User: The target is the Hikeshi-like domain-containing protein from Tulosesus angulatus.

Target sequence: MASSTTTQTAVTDGSLYLAGFSQVDIPHVALILAINGNIGKLAHVKYISESEEWQYEYKTQNIANSLSLTSLHLIHDASKPGAAPIPSKVLDDFCKTIEVPSASETSQSQCGVWMGQVLHGLVDKGIIAAPASGVDALLSDFVTWAKENRKFATRSKYPNIRA

Starting nanobody, numbered sequentially: QVQLQESGGGVVGPGGSLRLACAFSGRTSTLYIMAWFRQTPGEERDFVAAIRLSTGKTSYGDFVEGRFTITRDNAKNTVNLQMNFLKPEDTADYYCAAMHTTNLLDDMDYWGQGTQVTVSS

Structure prediction before any mutation:
């Protein structure tokens, strides 16, 4: 089922995106708060095999020059009237309140489970607008789309963006 | 502190095969993913293949098109890349890489020095 979305060639400064990174099994799902066309702030969970735990991470991320970032879906458009950029601290402070997956859950799909909880929370707090299809349907559709994009990024090739 | 050493590169004709090996040593018990990348002159590194050490699950770059196979040999502490049906566009420096975390492939913790594969007519 094709989504009713618009293809874009660059991120909008200050906008928030669902992000898909190519990995071994299924895409790794995260949020990117765009700073500019080249970089943004990444919010995600990762499993640390050395300490055998999931950790929340918030860091600066390459957008234009990444080996694995292939897919971006606009979820908050800071350029629209009445929609202001989400402050970086607001995003970080909220995401870190969402319980990371259990240490016994080592499946790569756990980043998507966590992301569903984050998106529901962002909607509940009014930080982003509720998607027309609902959070769960949006996330499921995004994962399907991200799997069908390039399997891996090339640093010289910008990620595919839709709105 | 993980050391990676590639071997097996060389020159081969189109349609030929090569087998690359990456020996890994040091604090290897917590390695999560090992991977192969390649780089042609004037371009940035591209993803070739990865394997999750705990499960043996694998992933491949689009251009591989079923021609390469990544495997591990726990007895020898190696990860191997069997490359079949080689094409001139496969000519590149091939790098082994490894990481401790399920983070992004962008954030590989360790890199080898590379081994050259040349496919010439």
């Amino acid at each position: 089922m094709a989504s009713s979305t618009t293809t874009q060639t660059a991120v909008t400064d200050g906008s928030l995106y669902l992000a898909g990174f190519s990995q071994v099994d299924i895409p790794h799902v995260a949020l990117i708060l765009a700073i500019n066309g080249n970089i943004g702030k990444l919010a995600h969970v990762k499993y640390i095999s050395e300490s055998e735990e999931w950790q929340y991470e918030y860091k600066t991320q390459n957008i234009a020059n990444s080996l694995s970032l292939t897919s971006l879906h606009l979820i908050h458009d800071a350029s629209k009237p009445g929609a202001a950029p989400i402050p970086s601290k607001v995003l970080d402070d909220f995401c870190k309140t969402i319980e990371v997956p259990s240490a016994s859950e080592t499946s790569q799909s756990q980043c998507g489970v966590w992301m569903g909880q984050v998106l529901h929370g962002l909607v509940d707090k009014g930080i982003i607008a509720a998607p027309a299809s609902g959070v769960d349907a949006l996330l499921s559709d995004f994962v399907t789309w991200a799997k069908e994009n390039r399997k891996f990024a090339t640093r010289s090739k910008y990620p595919n963006i839709r709105a | 502190q993980v050391q990676l050493q590639e071997s097996g590169g060389g020159v081969v004709g189109p349609g030929g095969s090569l087998r690359l090996a990456c020996a890994f040593s040091g604090r290897t018990s917590t390695l999560y993913i090992m991977a192969w990348f390649r780089q042609t002159p004037g371009e940035e590194r591209d993803f070739v293949a990865a394997i999750r050490l705990s499960t043996g699950k694998t992933s491949y770059g689009d251009f591989v098109e079923g021609r390469f196979t990544i495997t591990r040999d726990n007895a020898k502490n190696t990860v191997n890349l069997q490359m079949n049906f080689l094409k001139p566009e496969d000519t590149a420096d091939y790098y082994c890489a490894a990481m401790h975390t399920t983070n992004l492939l962008d954030d590989m913790d360790y890199w080898g020095q590379g081994t050259q594969v040349t496919v010439s007519s």

Model: No binder here has been made or tested; all structures and binding effects are predictions.

User: The first trial combines Y32N and D106Y. Binder Tyr32 rests against target Ser49, while binder Asp106 hydrogen-bonds to target Gln61, Ser66, Leu67 and Ser68. What is the predicted consequence for binding?

Model: Predicted binding is greatly reduced, and no reliable binding arrangement emerges. Losing the aspartate's hydrogen bonds is a plausible cause, though either change could contribute. The starting design remains the reference.

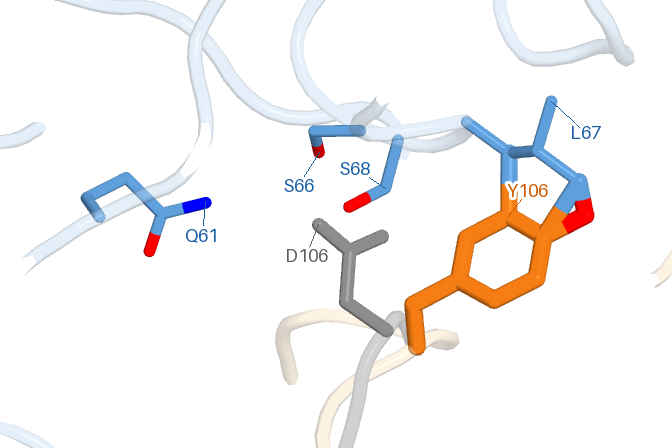
D106Y near target Gln61, Ser66, Leu67 and Ser68, with the old side chain gray, the new one orange and target residues blue. Here and below, any dashes link polar atoms that lie close in one sampled model; some don't hold up in repeat predictions, and the text doesn't count them.

User: Binder Arg27, in CDR1, forms a salt bridge with target Glu50. R27K: keep or toss?

Model: Either, since predicted binding is about the same; the reference retains arginine. Lysine only grazes Glu50, suggesting that this bridge contributes little.

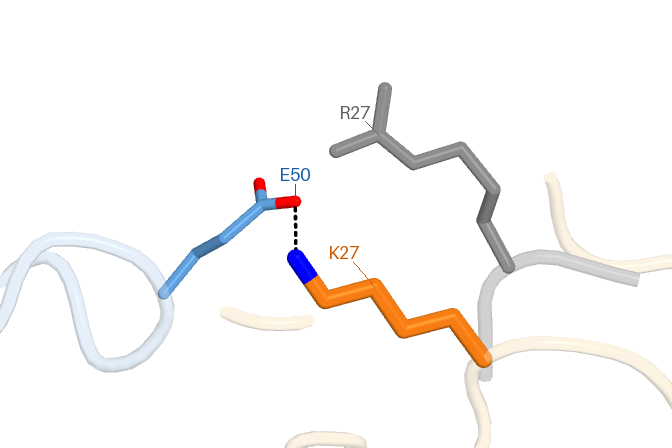
R27K beside target Glu50.

User: Binder Ser59, in CDR2, lies against target Val24 and Phe152. Would S59Y be expected to raise or lower binding?

Model: It is predicted to lower it, so serine stays. Tyrosine gives up those contacts and merely brushes target Ser22, Arg150 and Lys151. Its ring may be too large to sit where serine does.

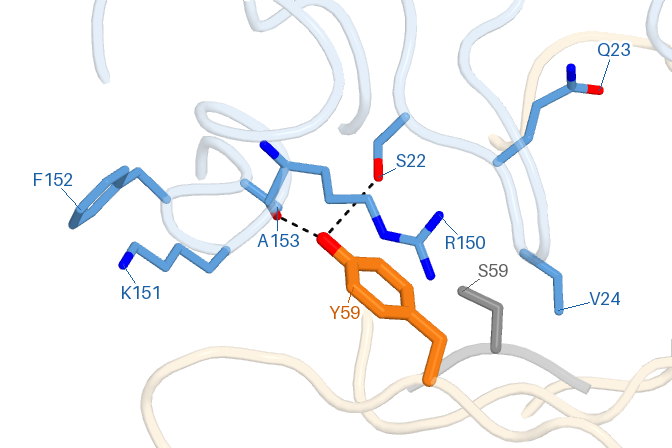
S59Y among target Ser22, Val24, Arg150, Lys151 and Phe152.

User: Binder Thr101, in CDR3, touches target Ile48. With T101S, would predicted binding get stronger?

Model: Yes, it is predicted to strengthen, making this the new reference. Serine still touches Ile48, and binder Arg52 gains a salt bridge with target Asp25. Dropping a methyl group may let the loop settle more comfortably.

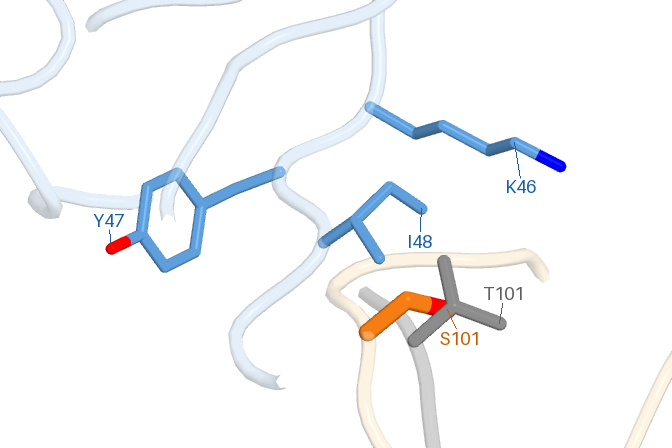
T101S beside target Lys46, Tyr47 and Ile48.

User: Binder Thr102 sits against target Tyr47 and hydrogen-bonds to its backbone. How does T102I alter recognition?

Model: Predicted recognition improves, and the change joins the reference. Isoleucine keeps the backbone-to-backbone bond with Tyr47 and also reaches target Trp54, Thr106 and Gln108. That extra packing may offset the lost hydroxyl.

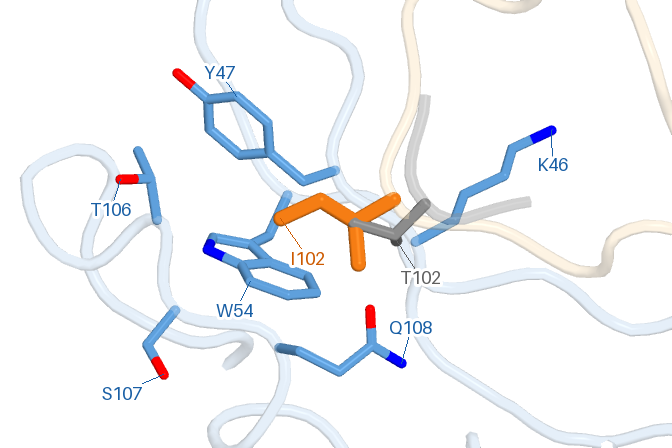
T102I among target Tyr47, Trp54, Thr106 and Gln108.

User: Binder Ile102 has those contacts, and binder Leu104 nestles against target Phe21, His28 and His44. What follows from I102N with L104G?

Model: Modelled binding drops sharply, so neither is kept. Asparagine touches target Lys46 and Tyr47 but loses the backbone bond, while glycine just skims target Ser68. Both that missing bond and the vacated leucine site could matter.

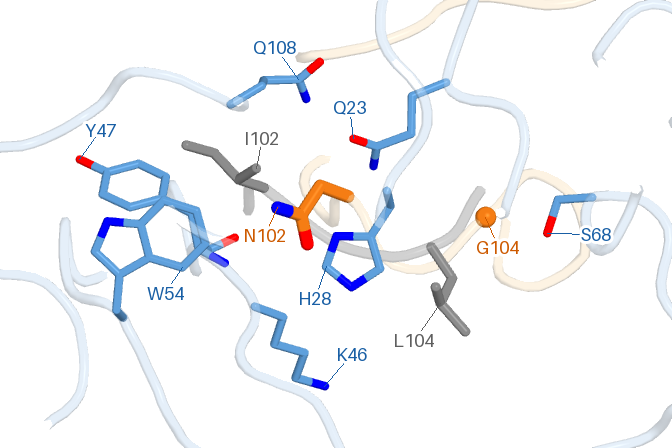
I102N and L104G near target His28, Lys46, Tyr47, Trp54 and Ser68.

User: Binder Thr55 has no lasting target contact, and Ile102 still meets target Tyr47, Trp54, Thr106 and Gln108. T55S with I102S: keep or toss?

Model: Keep both; predicted binding improves. Ser55 likewise makes no lasting contact. Ser102 sheds the packing but holds the backbone bond and adds another to Tyr47's backbone, while binder Tyr32 settles against target Tyr47 and Ser49. Backbone pairing at 102 may matter more than bulk, although T55S could contribute.

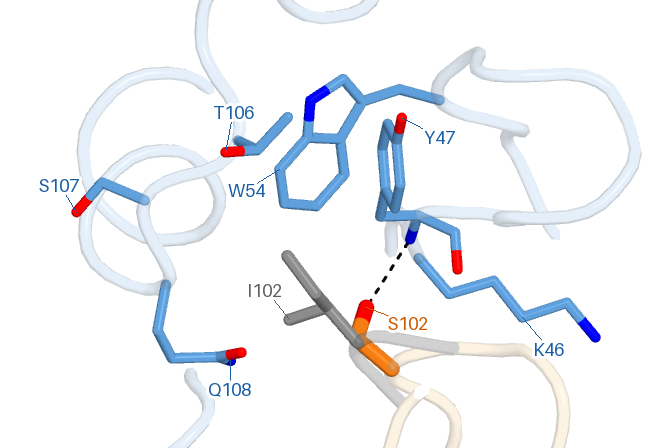
I102S near target Tyr47, Trp54, Thr106 and Gln108.

User: Binder Asp106 hydrogen-bonds to target Gln61, Ser66, Leu67 and Ser68. Relative to the reference, would D106L be expected to raise or lower binding?

Model: It is predicted to lower it drastically, so aspartate stays. The binder finds no dependable placement. Leucine is similar in size but cannot hydrogen-bond through its side chain, so this lone change points to the polar network as an anchor.

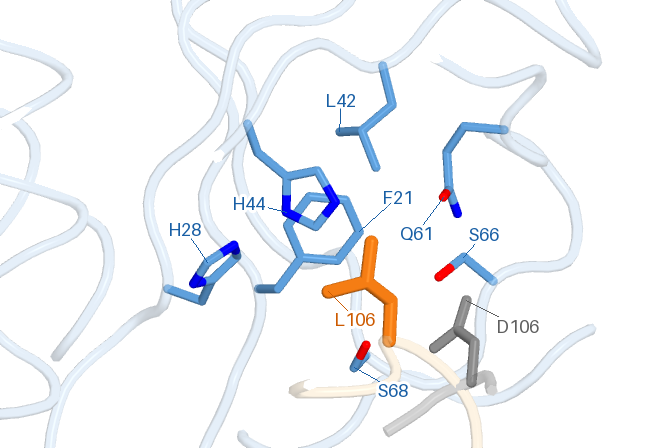
D106L near target Gln61, Ser66 and Ser68.

User: Binder Ser101 touches target Ile48. Would S101Y be predicted to strengthen binding?

Model: No, binding is expected to weaken greatly, and the change is discarded. Tyrosine lies against target Tyr47 instead, the binder shifts, and its Thr30 and Tyr32 lose their contacts with target Ser49. Space here appears tight, consistent with serine outperforming threonine.

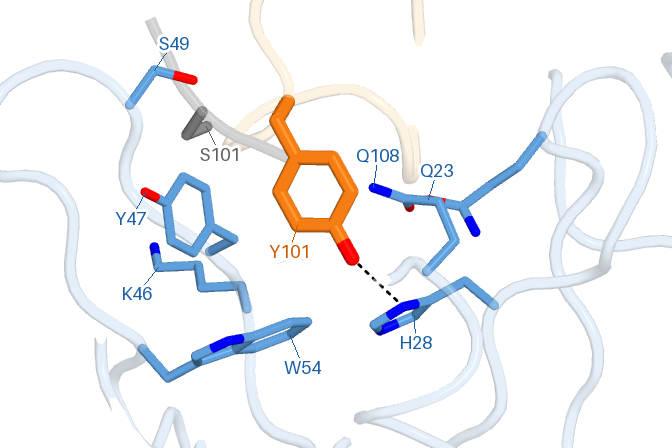
S101Y near target Lys46, Tyr47, Ser49 and Trp54.

User: Binder Lys57 forms a salt bridge with target Asp25, and binder Leu104 contacts target Phe21, Leu42 and His44. How does K57Y with L104Q alter recognition?

Model: Predicted recognition worsens severely, so the reference stands. Tyrosine touches Asp25 without the charge pairing. Glutamine keeps Phe21 and hydrogen-bonds to target Gln61, but leaves Leu42 and His44. This partly hydrophobic patch probably prefers leucine, though the lost bridge may share the blame.

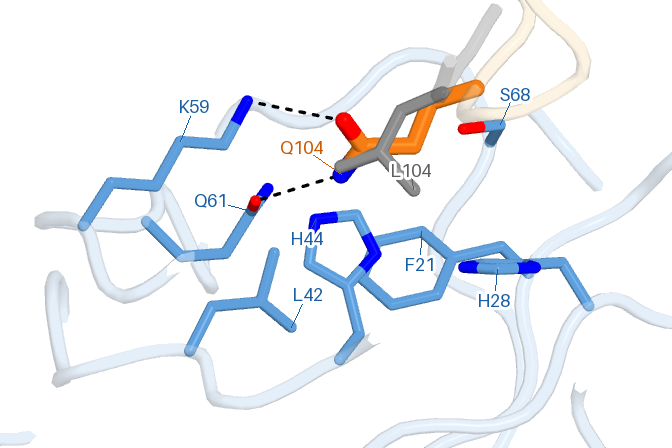
L104Q among target Phe21, Leu42, His44 and Gln61.

User: Binder Ser101 touches target Ile48, and binder Asp107 forms a salt bridge with target Lys59. What do S101I and D107Y do together?

Model: They greatly reduce predicted binding, leaving no trustworthy model of the complex, and are dropped. Isoleucine may crowd position 101, while tyrosine removes the charge facing Lys59; their effects cannot be separated.

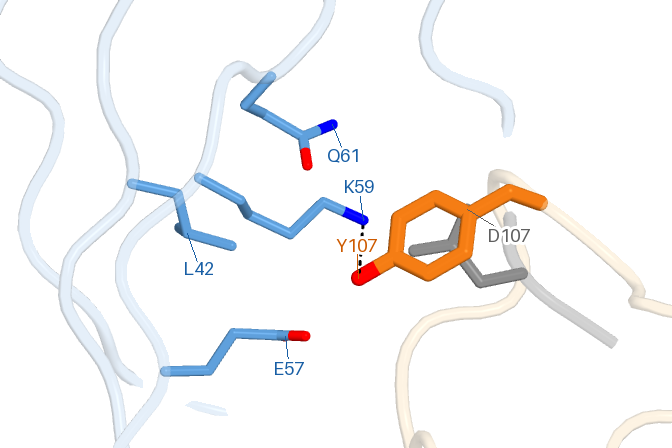
D107Y near target Leu42, Glu57, Lys59 and Gln61.

User: Binder Leu105 leans on target Gln23. L105Y: keep or toss?

Model: Toss; predicted binding is far worse. Tyrosine contacts target Ser68 instead, and binder Ser59 and Asn103 lose their hydrogen bonds to Gln23. The new side chain seems to unsettle its neighbours' hold on that target loop.

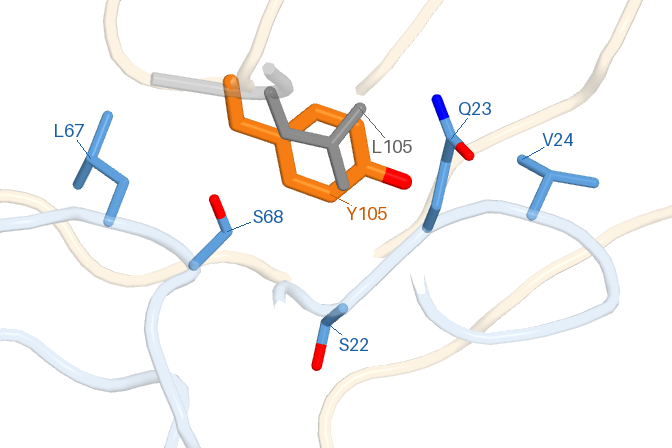
L105Y near target Ser22, Gln23 and Ser68.

User: Binder Asn103 touches target Lys46 and bonds through its backbone to target Gln23, which Leu105 also contacts. Would N103G with L105F be expected to raise or lower binding?

Model: They are predicted to raise it, and both enter the reference. Glycine preserves the backbone bond, phenylalanine spans target Ser22, Gln23 and Ser68, and binder Trp111 gains contact with target Leu67. The contrast with tyrosine could reflect the absent hydroxyl, or glycine helping the loop accommodate a ring.

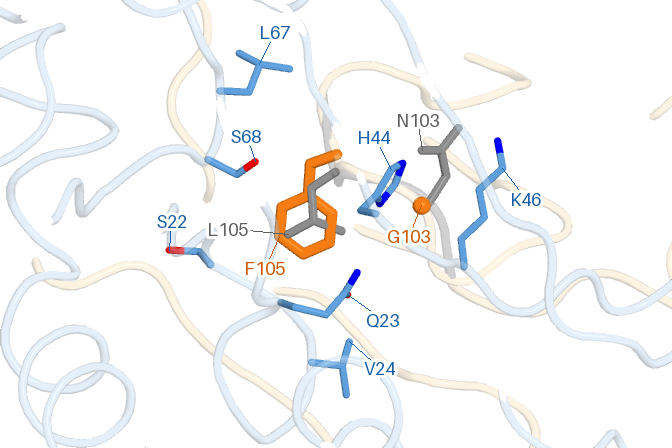
N103G and L105F near target Ser22, Gln23, Lys46 and Ser68.

User: Binder Lys57 pairs with target Asp25, and Phe105 covers target Ser22, Gln23 and Ser68. With K57R and F105P, would modelled binding get stronger?

Model: No, binding is predicted to be much weaker, so neither is adopted. Arginine keeps the salt bridge, but proline touches only Ser68, and binder Ser59 and Gly103 lose their bonds to Gln23. Proline's small, constrained ring is the likelier cause, though it is not isolated.

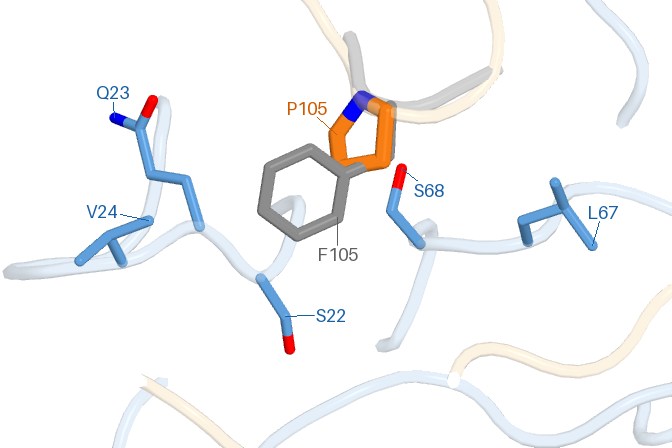
F105P near target Ser22, Gln23 and Ser68.

User: From those same Lys57 and Phe105 contacts, how does K57R with F105T alter recognition?

Model: Predicted recognition is far poorer, and the reference holds. Arginine again pairs with Asp25, while threonine scarcely reaches target Leu67 and Ser68. Lost packing at 105 could explain both results, but so could their shared arginine.

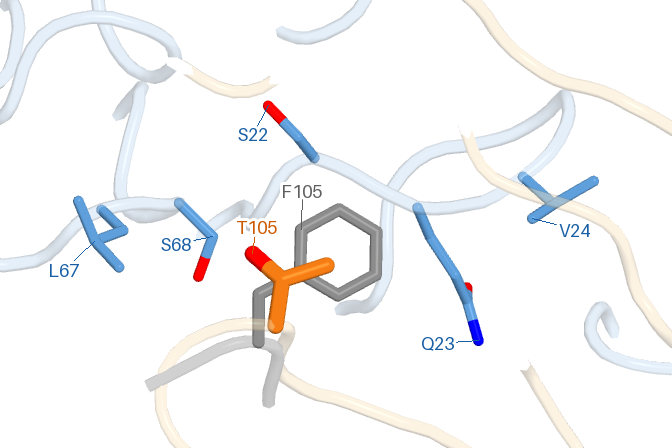
F105T near target Gln23, Leu67 and Ser68.

User: Which design is best overall?

Model: The one carrying T55S, T101S, T102S, N103G and L105F, predicted to bind far better than the start, with a confidently modelled interface.

Its sequence: QVQLQESGGGVVGPGGSLRLACAFSGRTSTLYIMAWFRQTPGEERDFVAAIRLSSGKTSYGDFVEGRFTITRDNAKNTVNLQMNFLKPEDTADYYCAAMHSSGLFDDMDYWGQGTQVTVSS

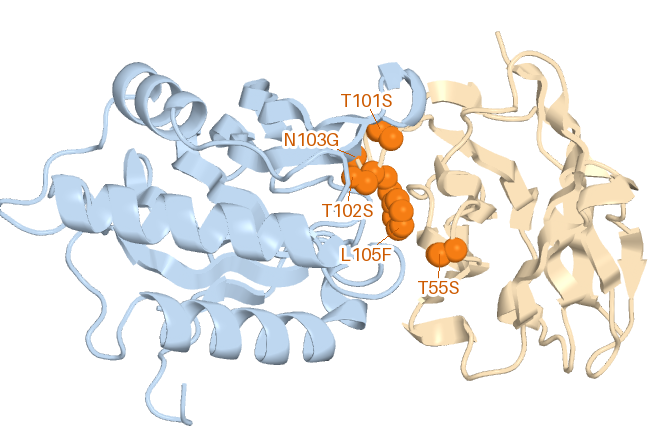
The final complex, with the target pale blue, the binder pale orange and side chains that differ from the start as orange spheres.

User: What does this target want from a binder?

Model: The predictions favor an interface centred on CDR3. Binder Asp106 supplies hydrogen bonds to target Gln61 and Ser66 through Ser68. Position 101 favors a small serine beside target Ile48, while 102 accepts serine or isoleucine, both preserving backbone pairing with target Tyr47. Leucine suits 104, against target Phe21, Leu42 and His44, and phenylalanine at 105, together with glycine at 103, suits the target's Gln23 loop.

The best design also retains binder Lys57 opposite target Asp25 and binder Asp107 opposite target Lys59, although neither is examined alone. The predictions argue against replacing Asp106, adding bulk at 59 or 101, and placing tyrosine at 105 while 103 is asparagine. Less certainly, because they come with other changes, they disfavor glycine or glutamine at 104 and proline or threonine at 105.